Mutating a minibinder against a Herbaspirillum DUF551 protein

The target is a DUF551 domain-containing protein from Herbaspirillum.

Target sequence: MTDQEIVDAAQALCGRDGDSKTEFYFSKLELIDFVKEILSRAIPEGHVVVPGWMPIESAPQNRACLIHYRNICNRDRVIKAKYVSARTIEANEDWPDEACDMDDETETAYIPAGWYEMIDNHDDCSLIGVSSSVKITGWMPLPAAPANKEG

Starting binder sequence: SMREALQEAAGQAIAEPIPRSFQKLSNYVAASKDLEVLQEVFRKLSDLRAAVTDEDVINLVERVMDNTAEQIRKQ

Backbone model:
């Protein structure tokens, strides 16, 4: 069942507007239950639902994934990123001390906890912070390498 | 401009990869509390964004623009 067929069925049930004085209304709970019932019937048994974007709160830490957000130029971005947990990656010379998480006991500078875009160089990876004010709308695992033959 | 700053850094015997230069700029932005400097950096990034057609460079510029705007808002 296509999305349009679901919408058409809901509209026919809710808005039978053939000049009848009777309109069909759902309470909020009834509408939610109706949508759930239609969706359960629209997905055939054995059909695999294509995974969508998952809530960003469920993203794994310290593991590369894809994240989505809308940037300052109003462009949707899907980027390879990871959440770096606190005091996991030591900062190197590219990090001024003022931008680091400093552990005074060990005199060690760390990359601050947060989301970082991962940008591959030939033999290394740059980590560029993702602003904390950016609303990351979701995450998903990196796609597996193609398992295609060639052989 | 930002392009001129990158070219000066690359005047050494071996130029660093462009993403690393933008990582450094982003870290400098994160460390700055000088609103006038941050506003000038944002302006230069915006000018560079308008002049560049390479999609990878555009993405890097926009990344640091996001970060600079956030730092400006914190001031």
């Amino acid at each position: 069942m296509t999305d349009q067929e679901i919408v058409d069925a809901a509209q026919a049930l809710c808005g039978r507007d053939g000049d009848s004085k009777t309109e069909f209304y759902f309470s909020k709970l009834e509408l939610i239950d109706f949508v759930k019932e239609i969706l359960s019937r629209a997905i055939p048994e054995g059909h695999v639902v294509v995974p969508g974007w998952m809530p960003i709160e469920s993203a794994p830490q310290n593991r590369a994934c894809l994240i989505h957000y809308r940037n300052i130029c109003n462009r949707d971005r899907v980027i390879k990123a990871k959440y770096v947990s606190a005091r996991t990656i030591e900062a190197n010379e590219d990090w001024p001390d003022e931008a680091c998480d400093m552990d005074d006991e060990t005199e060690t500078a760390y990359i601050p906890a947060g989301w970082y875009e991962m940008i591959d160089n030939h033999d290394d990876c740059s980590l560029i912070g993702v602003s904390s004010s950016v609303k990351i709308t979701g995450w998903m695992p990196l796609p597996a390498a193609p398992a295609n033959k060639e052989g | 401009s930002m392009r001129e700053a990158l070219q000066e850094a690359a005047g050494q015997a071996i130029a660093e990869p462009i993403p690393r230069s933008f990582q450094k700029l982003s870290n400098y932005v994160a460390a700055s509390k000088d609103l006038e400097v941050l506003q000038e950096v944002f302006r230069k990034l915006s000018d560079l964004r308008a002049a560049v057609t390479d999609e990878d460079v555009i993405n890097l510029v926009e990344r640091v623009m996001d970060n600079t705007a956030e730092q400006i808002r914190k001031q």

All structures and binding outcomes here are computed predictions, with no measured affinities behind them.

The first variant is A9I/R63Q. Binder A9, in helix 1, has no steady target contact, while R63, in helix 4, hydrogen-bonds to target Y69, forms a salt bridge with E117 and lies against I128 and V130. Predicted binding is stronger, and this becomes the parent sequence. I9 makes no steady contact either, but Q63 hydrogen-bonds to both Y69 and E117 and still touches I128. A neutral amide may suit this partly hydrophobic site, though neither mutation is tested alone.

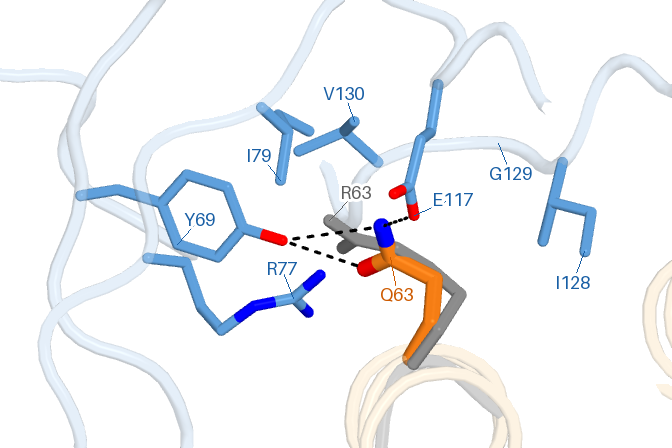
R63Q near target Y69, E117 and I128, with the old side chain gray, the new one orange and target residues blue. The close-ups each come from a single predicted structure, whose polar contacts are dashed; a bond that most other predictions lack is treated as absent in the text.

N67Y replaces a helix 4 asparagine that hydrogen-bonds to the target backbone at G129 and S131. The modelled interaction gets weaker, so N67 stays. Tyrosine rests against target G129, V130 and S131 but makes neither bond, suggesting that added surface cannot replace well-placed polar contacts here.

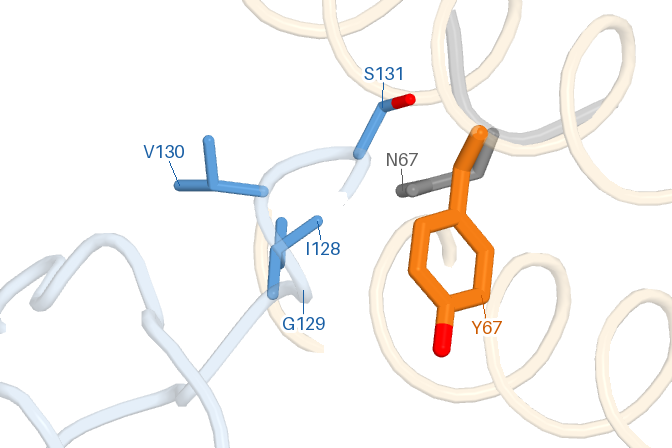
N67Y beside target G129, V130 and S131.

N67Q lengthens the same backbone-bonding side chain by one carbon. This is predicted to be damaging and is dropped. Glutamine keeps the bond to target G129 but misses S131, so reach probably matters as much as having an amide.

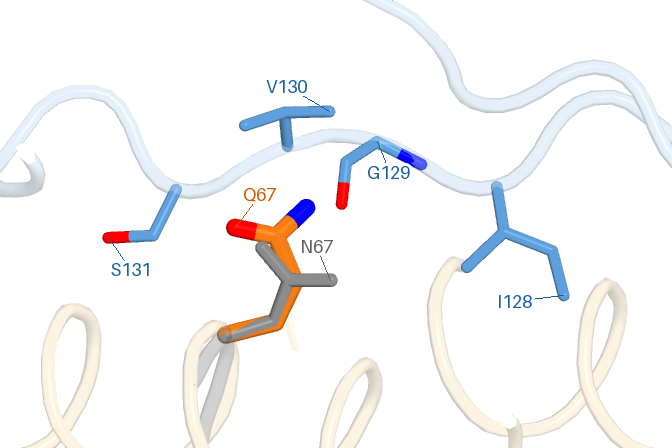
N67Q beside target G129 and S131.

S26T/A69F changes a helix 2 serine that grazes target I128 and G129, and a helix 4 alanine that grazes I72. The pair is predicted to be tolerated, without gain, and the parent sequence stands. T26 now sits against I128 and F69 against I72, but binder N67 loses its backbone bond to target S131, which may offset the extra packing.

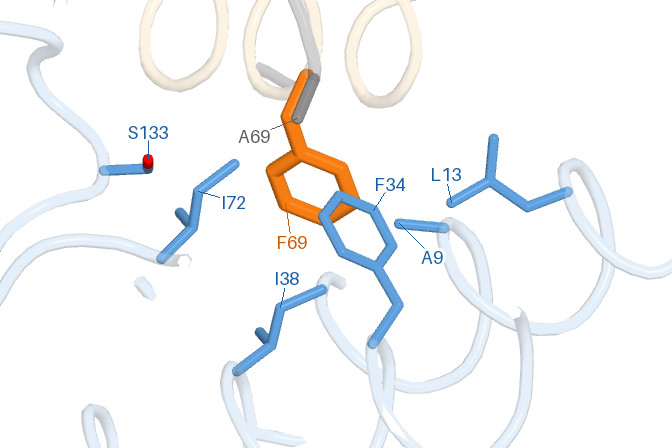
A69F near target I72 and S133, with the old binder laid onto the new pose.

N59E/E70T alters helix 4, where N59 hydrogen-bonds to target R75 and touches R77, and E70 touches S131 and hydrogen-bonds to S132. Predicted binding is weaker, and neither mutation is kept. E59 forms a salt bridge with R77 but lacks the R75 bond, while T70 bonds to S131 and S133. The new polar contacts may be worth less than those they replace.

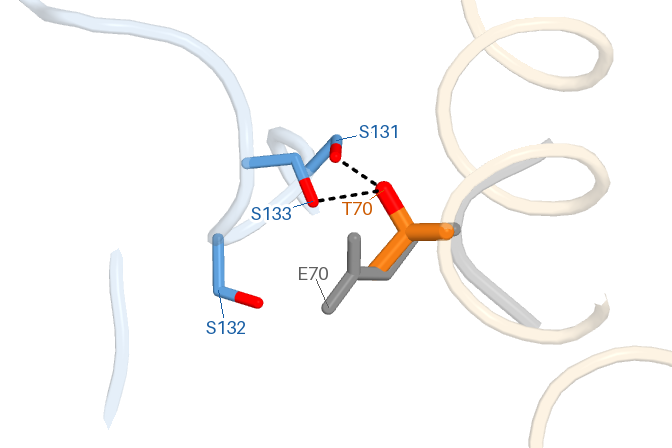
E70T beside target S131, S132 and S133.

E55V/I58V removes a helix 4 glutamate that forms a salt bridge with target R75 and shortens an isoleucine that only brushes it. The modelled interaction is essentially unchanged, and the parent sequence is retained. V55 has no steady contact and V58 still brushes R75. That salt bridge seems dispensable, perhaps because binder E62 also pairs with this arginine.

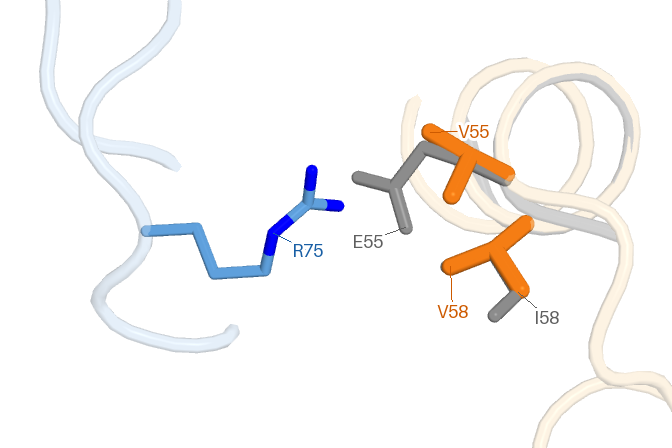
I58V and E55V near target R75.

In A31K/A69L, the helix 2 alanine lies against target P96 and E98, and the helix 4 alanine skims I72. Predicted binding is much weaker, so both alanines remain. K31 touches the same two residues and L69 meets I72, but binder Y28 loses contact with target P96. Since a phenylalanine at 69 was accommodated earlier, crowding by the lysine is the likelier cause.

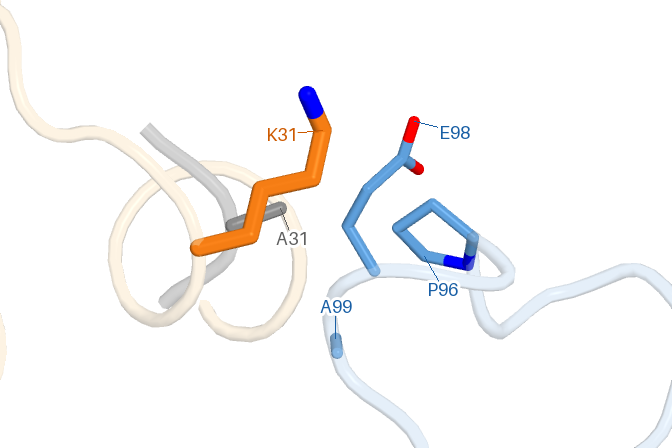
A31K beside target P96, E98 and A99.

E62Q/E70M replaces two helix 4 glutamates. E62 hydrogen-bonds to target N71, lies against C73 and forms a salt bridge with R75, while E70 contacts S131 and S132. The pair is predicted to be severely damaging and is discarded. No reliable bound arrangement emerges, so new contacts cannot be described. Losing the charge facing R75, the polar group facing the serines, or both could be responsible.

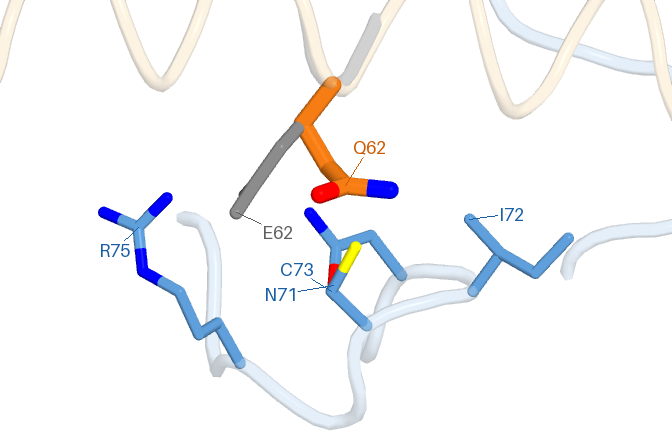
E62Q near target N71, C73 and R75, with the variant laid onto the earlier design's pose.

E62F/N67Q puts an aromatic ring where the binder engages target N71, C73 and R75, and lengthens the amide that bonds to G129 and S131. The modelled interaction gets far weaker, and the parent sequence is unchanged. Again the binder cannot be placed with confidence. N67Q alone cost less, implying added harm from phenylalanine, which can neither hydrogen-bond nor balance the arginine's charge.

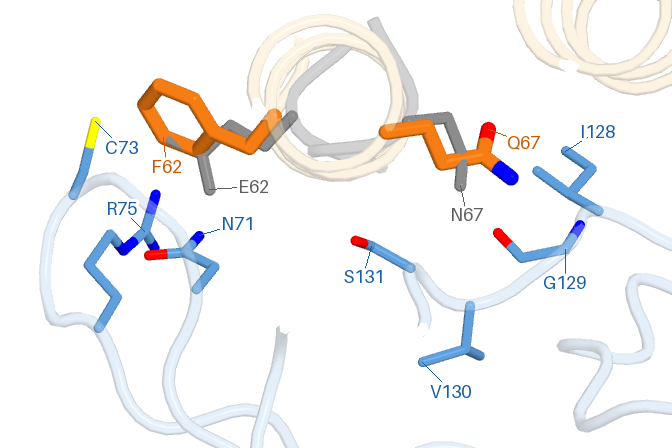
N67Q and E62F with target N71, C73, R75, G129 and S131.

P17I/R49F mutates a loop proline touching target N121 and a helix 3 arginine touching C73. Predicted binding falls sharply, and the variant is set aside. I17 has no steady contact, and F49 only skims target R75. Binder Q63 gains bonds to target R77 and G129, but N59 loses R75 and R77, and E62 loses C73. Either mutation may have shifted how helix 4 sits.

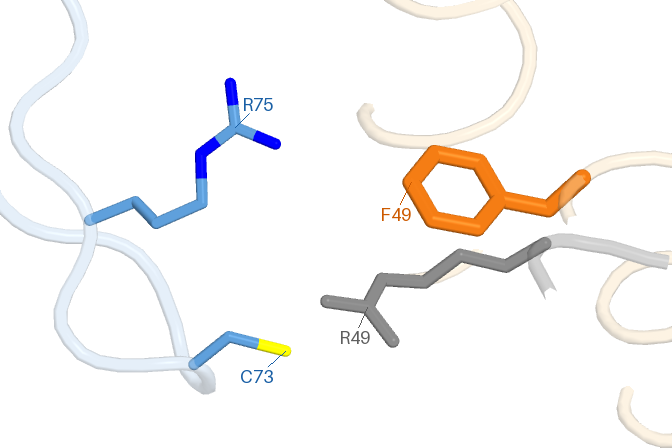
R49F near target C73 and R75.

E55R/E62D changes both glutamates that pair with target R75, reversing one charge and shortening the other side chain. This is predicted to be highly damaging and is not adopted. R55 makes no steady contact, D62 keeps only the bond to target N71, and binder N59 also lets go of R75. Aspartate appears too short to reach the arginine, and a positive charge nearby may add repulsion.

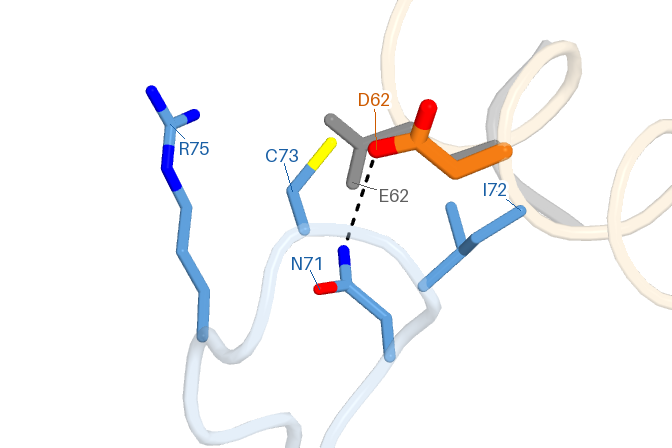
E62D beside target N71, C73 and R75.

N27S/E55N shortens a helix 2 asparagine that bonds to the backbone of target D94 and rests on W95, and neutralizes a partner of R75. Predicted binding is far weaker, leaving the parent sequence in place. No dependable complex is obtained. Because position 55 accepted valine earlier, suspicion falls on S27, which may not reach the D94 backbone.

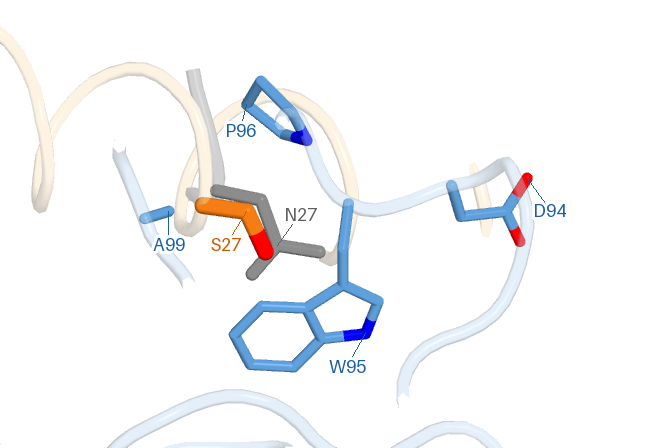
N27S near target D94 and W95, with the variant laid onto the earlier design's pose.

Q23E/Q63M changes two glutamines. Q23, in helix 2, touches target S126 and bonds to D94 and the L127 backbone, while Q63 bonds to Y69 and E117. The pair is predicted to be tolerated but brings no gain and is not kept. E23 bonds to S126, and M63 lies against E117, I128 and V130. Binder R20 trades its salt bridges with target E93 and D94 for one with D124, and N27 loses its D94 bond. Gains and losses may roughly cancel.

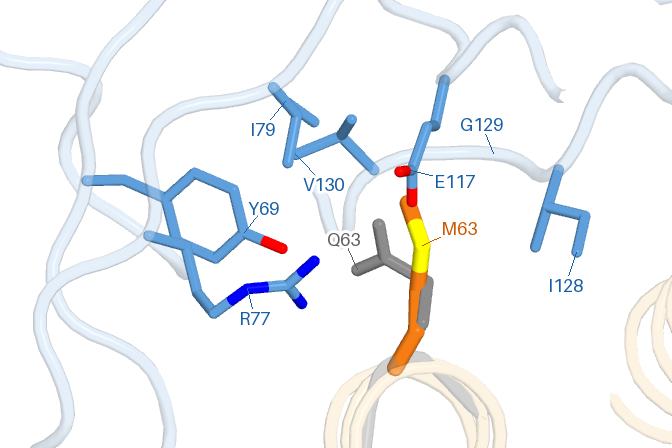
Q63M among target Y69, E117, I128 and V130.

Q23G/Y28E removes the side chain contacting target D94, S126 and L127, and replaces a helix 2 tyrosine resting on P96. The modelled interaction weakens greatly, and both mutations are rejected. The binder's position is too uncertain to read contacts. Glycine may loosen the helix, and glutamate would bring negative charge toward an already acidic stretch of the target.

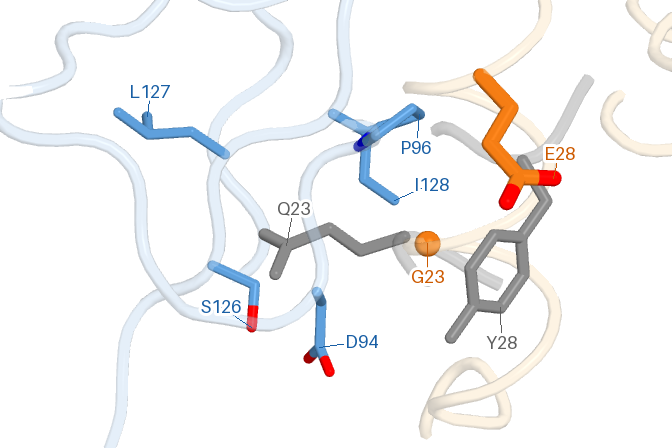
Q23G and Y28E near target D94, P96, S126 and L127.

A50K/R73E changes a helix 3 alanine with no steady target contact and a helix 4 arginine that brushes target S133. The pair is predicted to be advantageous and becomes the parent sequence. Neither K50 nor E73 contacts the target steadily, so the contacts do not explain the gain.

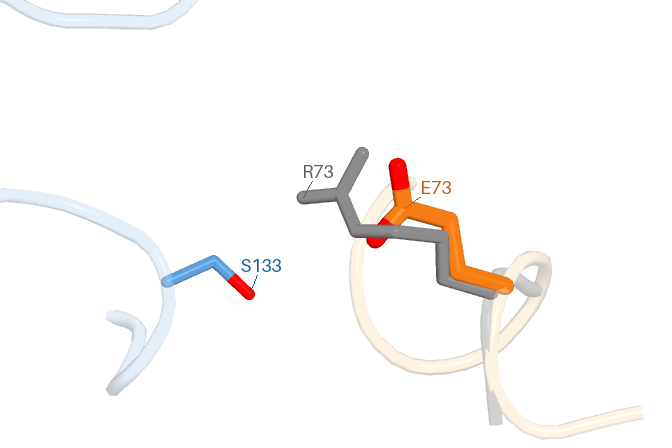
R73E near target S133.

E62D/Q63G shortens the glutamate engaging target N71, C73 and R75, and removes the glutamine bonded to Y69 and E117. Predicted binding is much weaker, so E62 and Q63 stay. D62 again holds only N71, while G63 merely skims target R77. Stripping adjacent polar contacts probably undermines the hold of helix 4, and glycine may destabilize the helix itself.

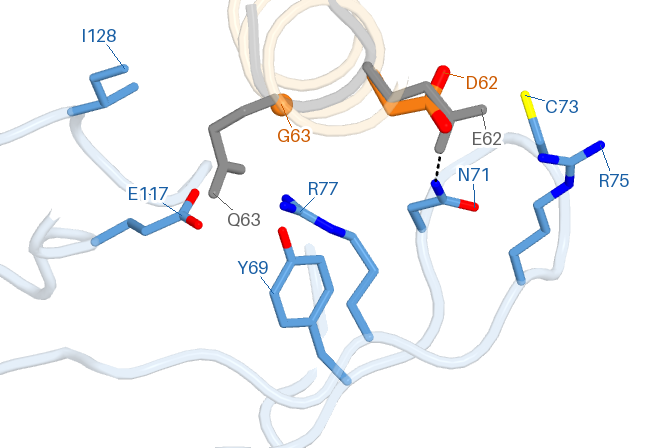
Q63G and E62D with target Y69, N71, R75 and E117.

S21N replaces a helix 2 serine that has no steady target contact. The modelled interaction gets stronger, and the mutation joins the parent sequence. N21 makes no steady contact either, and a few interactions disappear, including the salt bridge from binder K24 to target D94. The contacts leave this improvement unexplained.

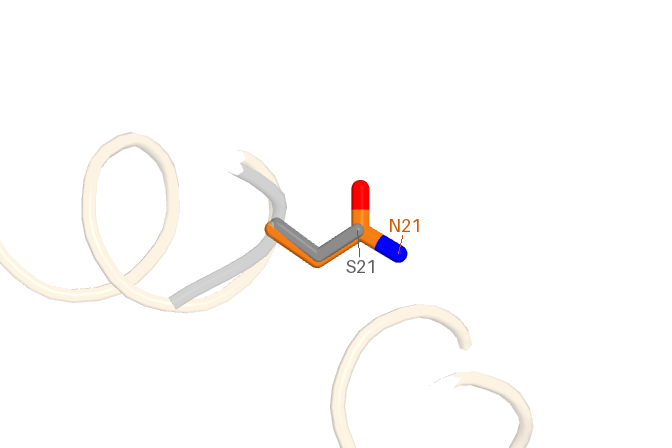
S21N, with no target residue close enough to be drawn.

E62H/N67D changes the glutamate paired with target R75 and the asparagine bonded to the G129 and S131 backbone. The result is predicted to be severely damaging and is not carried forward. H62 touches only target C73, D67 keeps only the S131 bond, and binder Q63 shifts its bonding from target Y69 to I128 and G129. Histidine lacks the negative charge and aspartate cannot donate a hydrogen bond, so both may contribute.

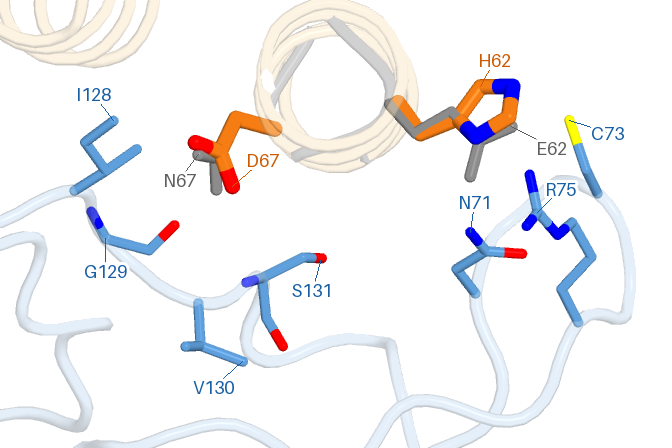
E62H and N67D with target C73, R75, G129 and S131.

Q63F substitutes a ring for the amide that bonds to target Y69 and E117 and touches I128. Predicted binding is weaker, and glutamine stays. F63 lies against E117, I128, G129 and V130 but makes neither hydrogen bond. A rigid ring may compensate for that loss less well than flexible methionine, although methionine was tested only alongside Q23E.

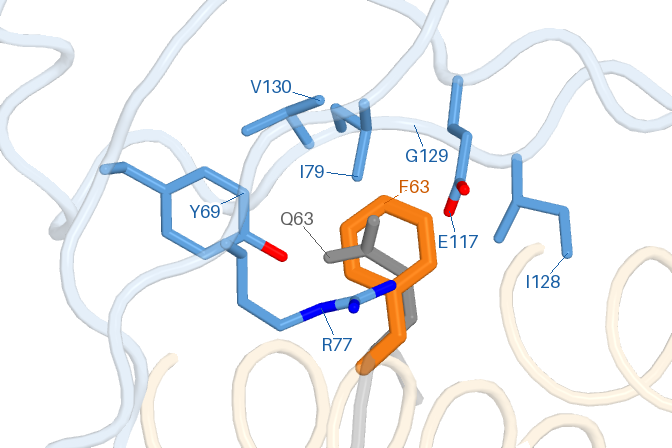
Q63F among target Y69, E117, I128 and V130.

The best design overall carries A9I/S21N/A50K/R63Q/R73E. Its predicted binding is far stronger than the starting binder's, and its interface is modelled with confidence.

Final binder sequence: SMREALQEIAGQAIAEPIPRNFQKLSNYVAASKDLEVLQEVFRKLSDLRKAVTDEDVINLVEQVMDNTAEQIEKQ

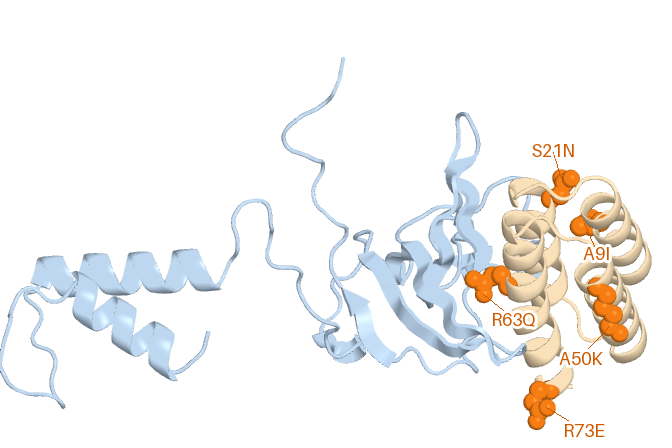
The whole final complex, with the target pale blue, the binder pale orange and side chains that differ from the start as orange spheres.

Against this target, the predictions favor polar side chains of the right length along binder helix 4. They favor glutamate at 62 for target N71 and R75, since every replacement did badly, though always alongside another mutation. They also favor glutamine at 63 for target Y69 and E117, and asparagine at 67 for the G129 and S131 backbone. With less direct support, they favor keeping binder N59 against target R75 and R77, and E70 against the serine loop. In the modelled complex, binder D66 also holds target N71 and I72, but it was never varied.

On binder helix 2, paired mutations point to asparagine at 27 for the target D94 backbone, and to tyrosine at 28 and a small residue at 31 beside P96. Binder R20, also untested, pairs with target E93 and D94, while positions 26, 55 and 58 appear more forgiving. The predictions argue against aromatic rings at binder positions 62, 63 and 67, glycine in the contacting helices, and leaving target R75 without an acidic partner. They also favor exploring positions outside the interface, where some gains arose without any new contact.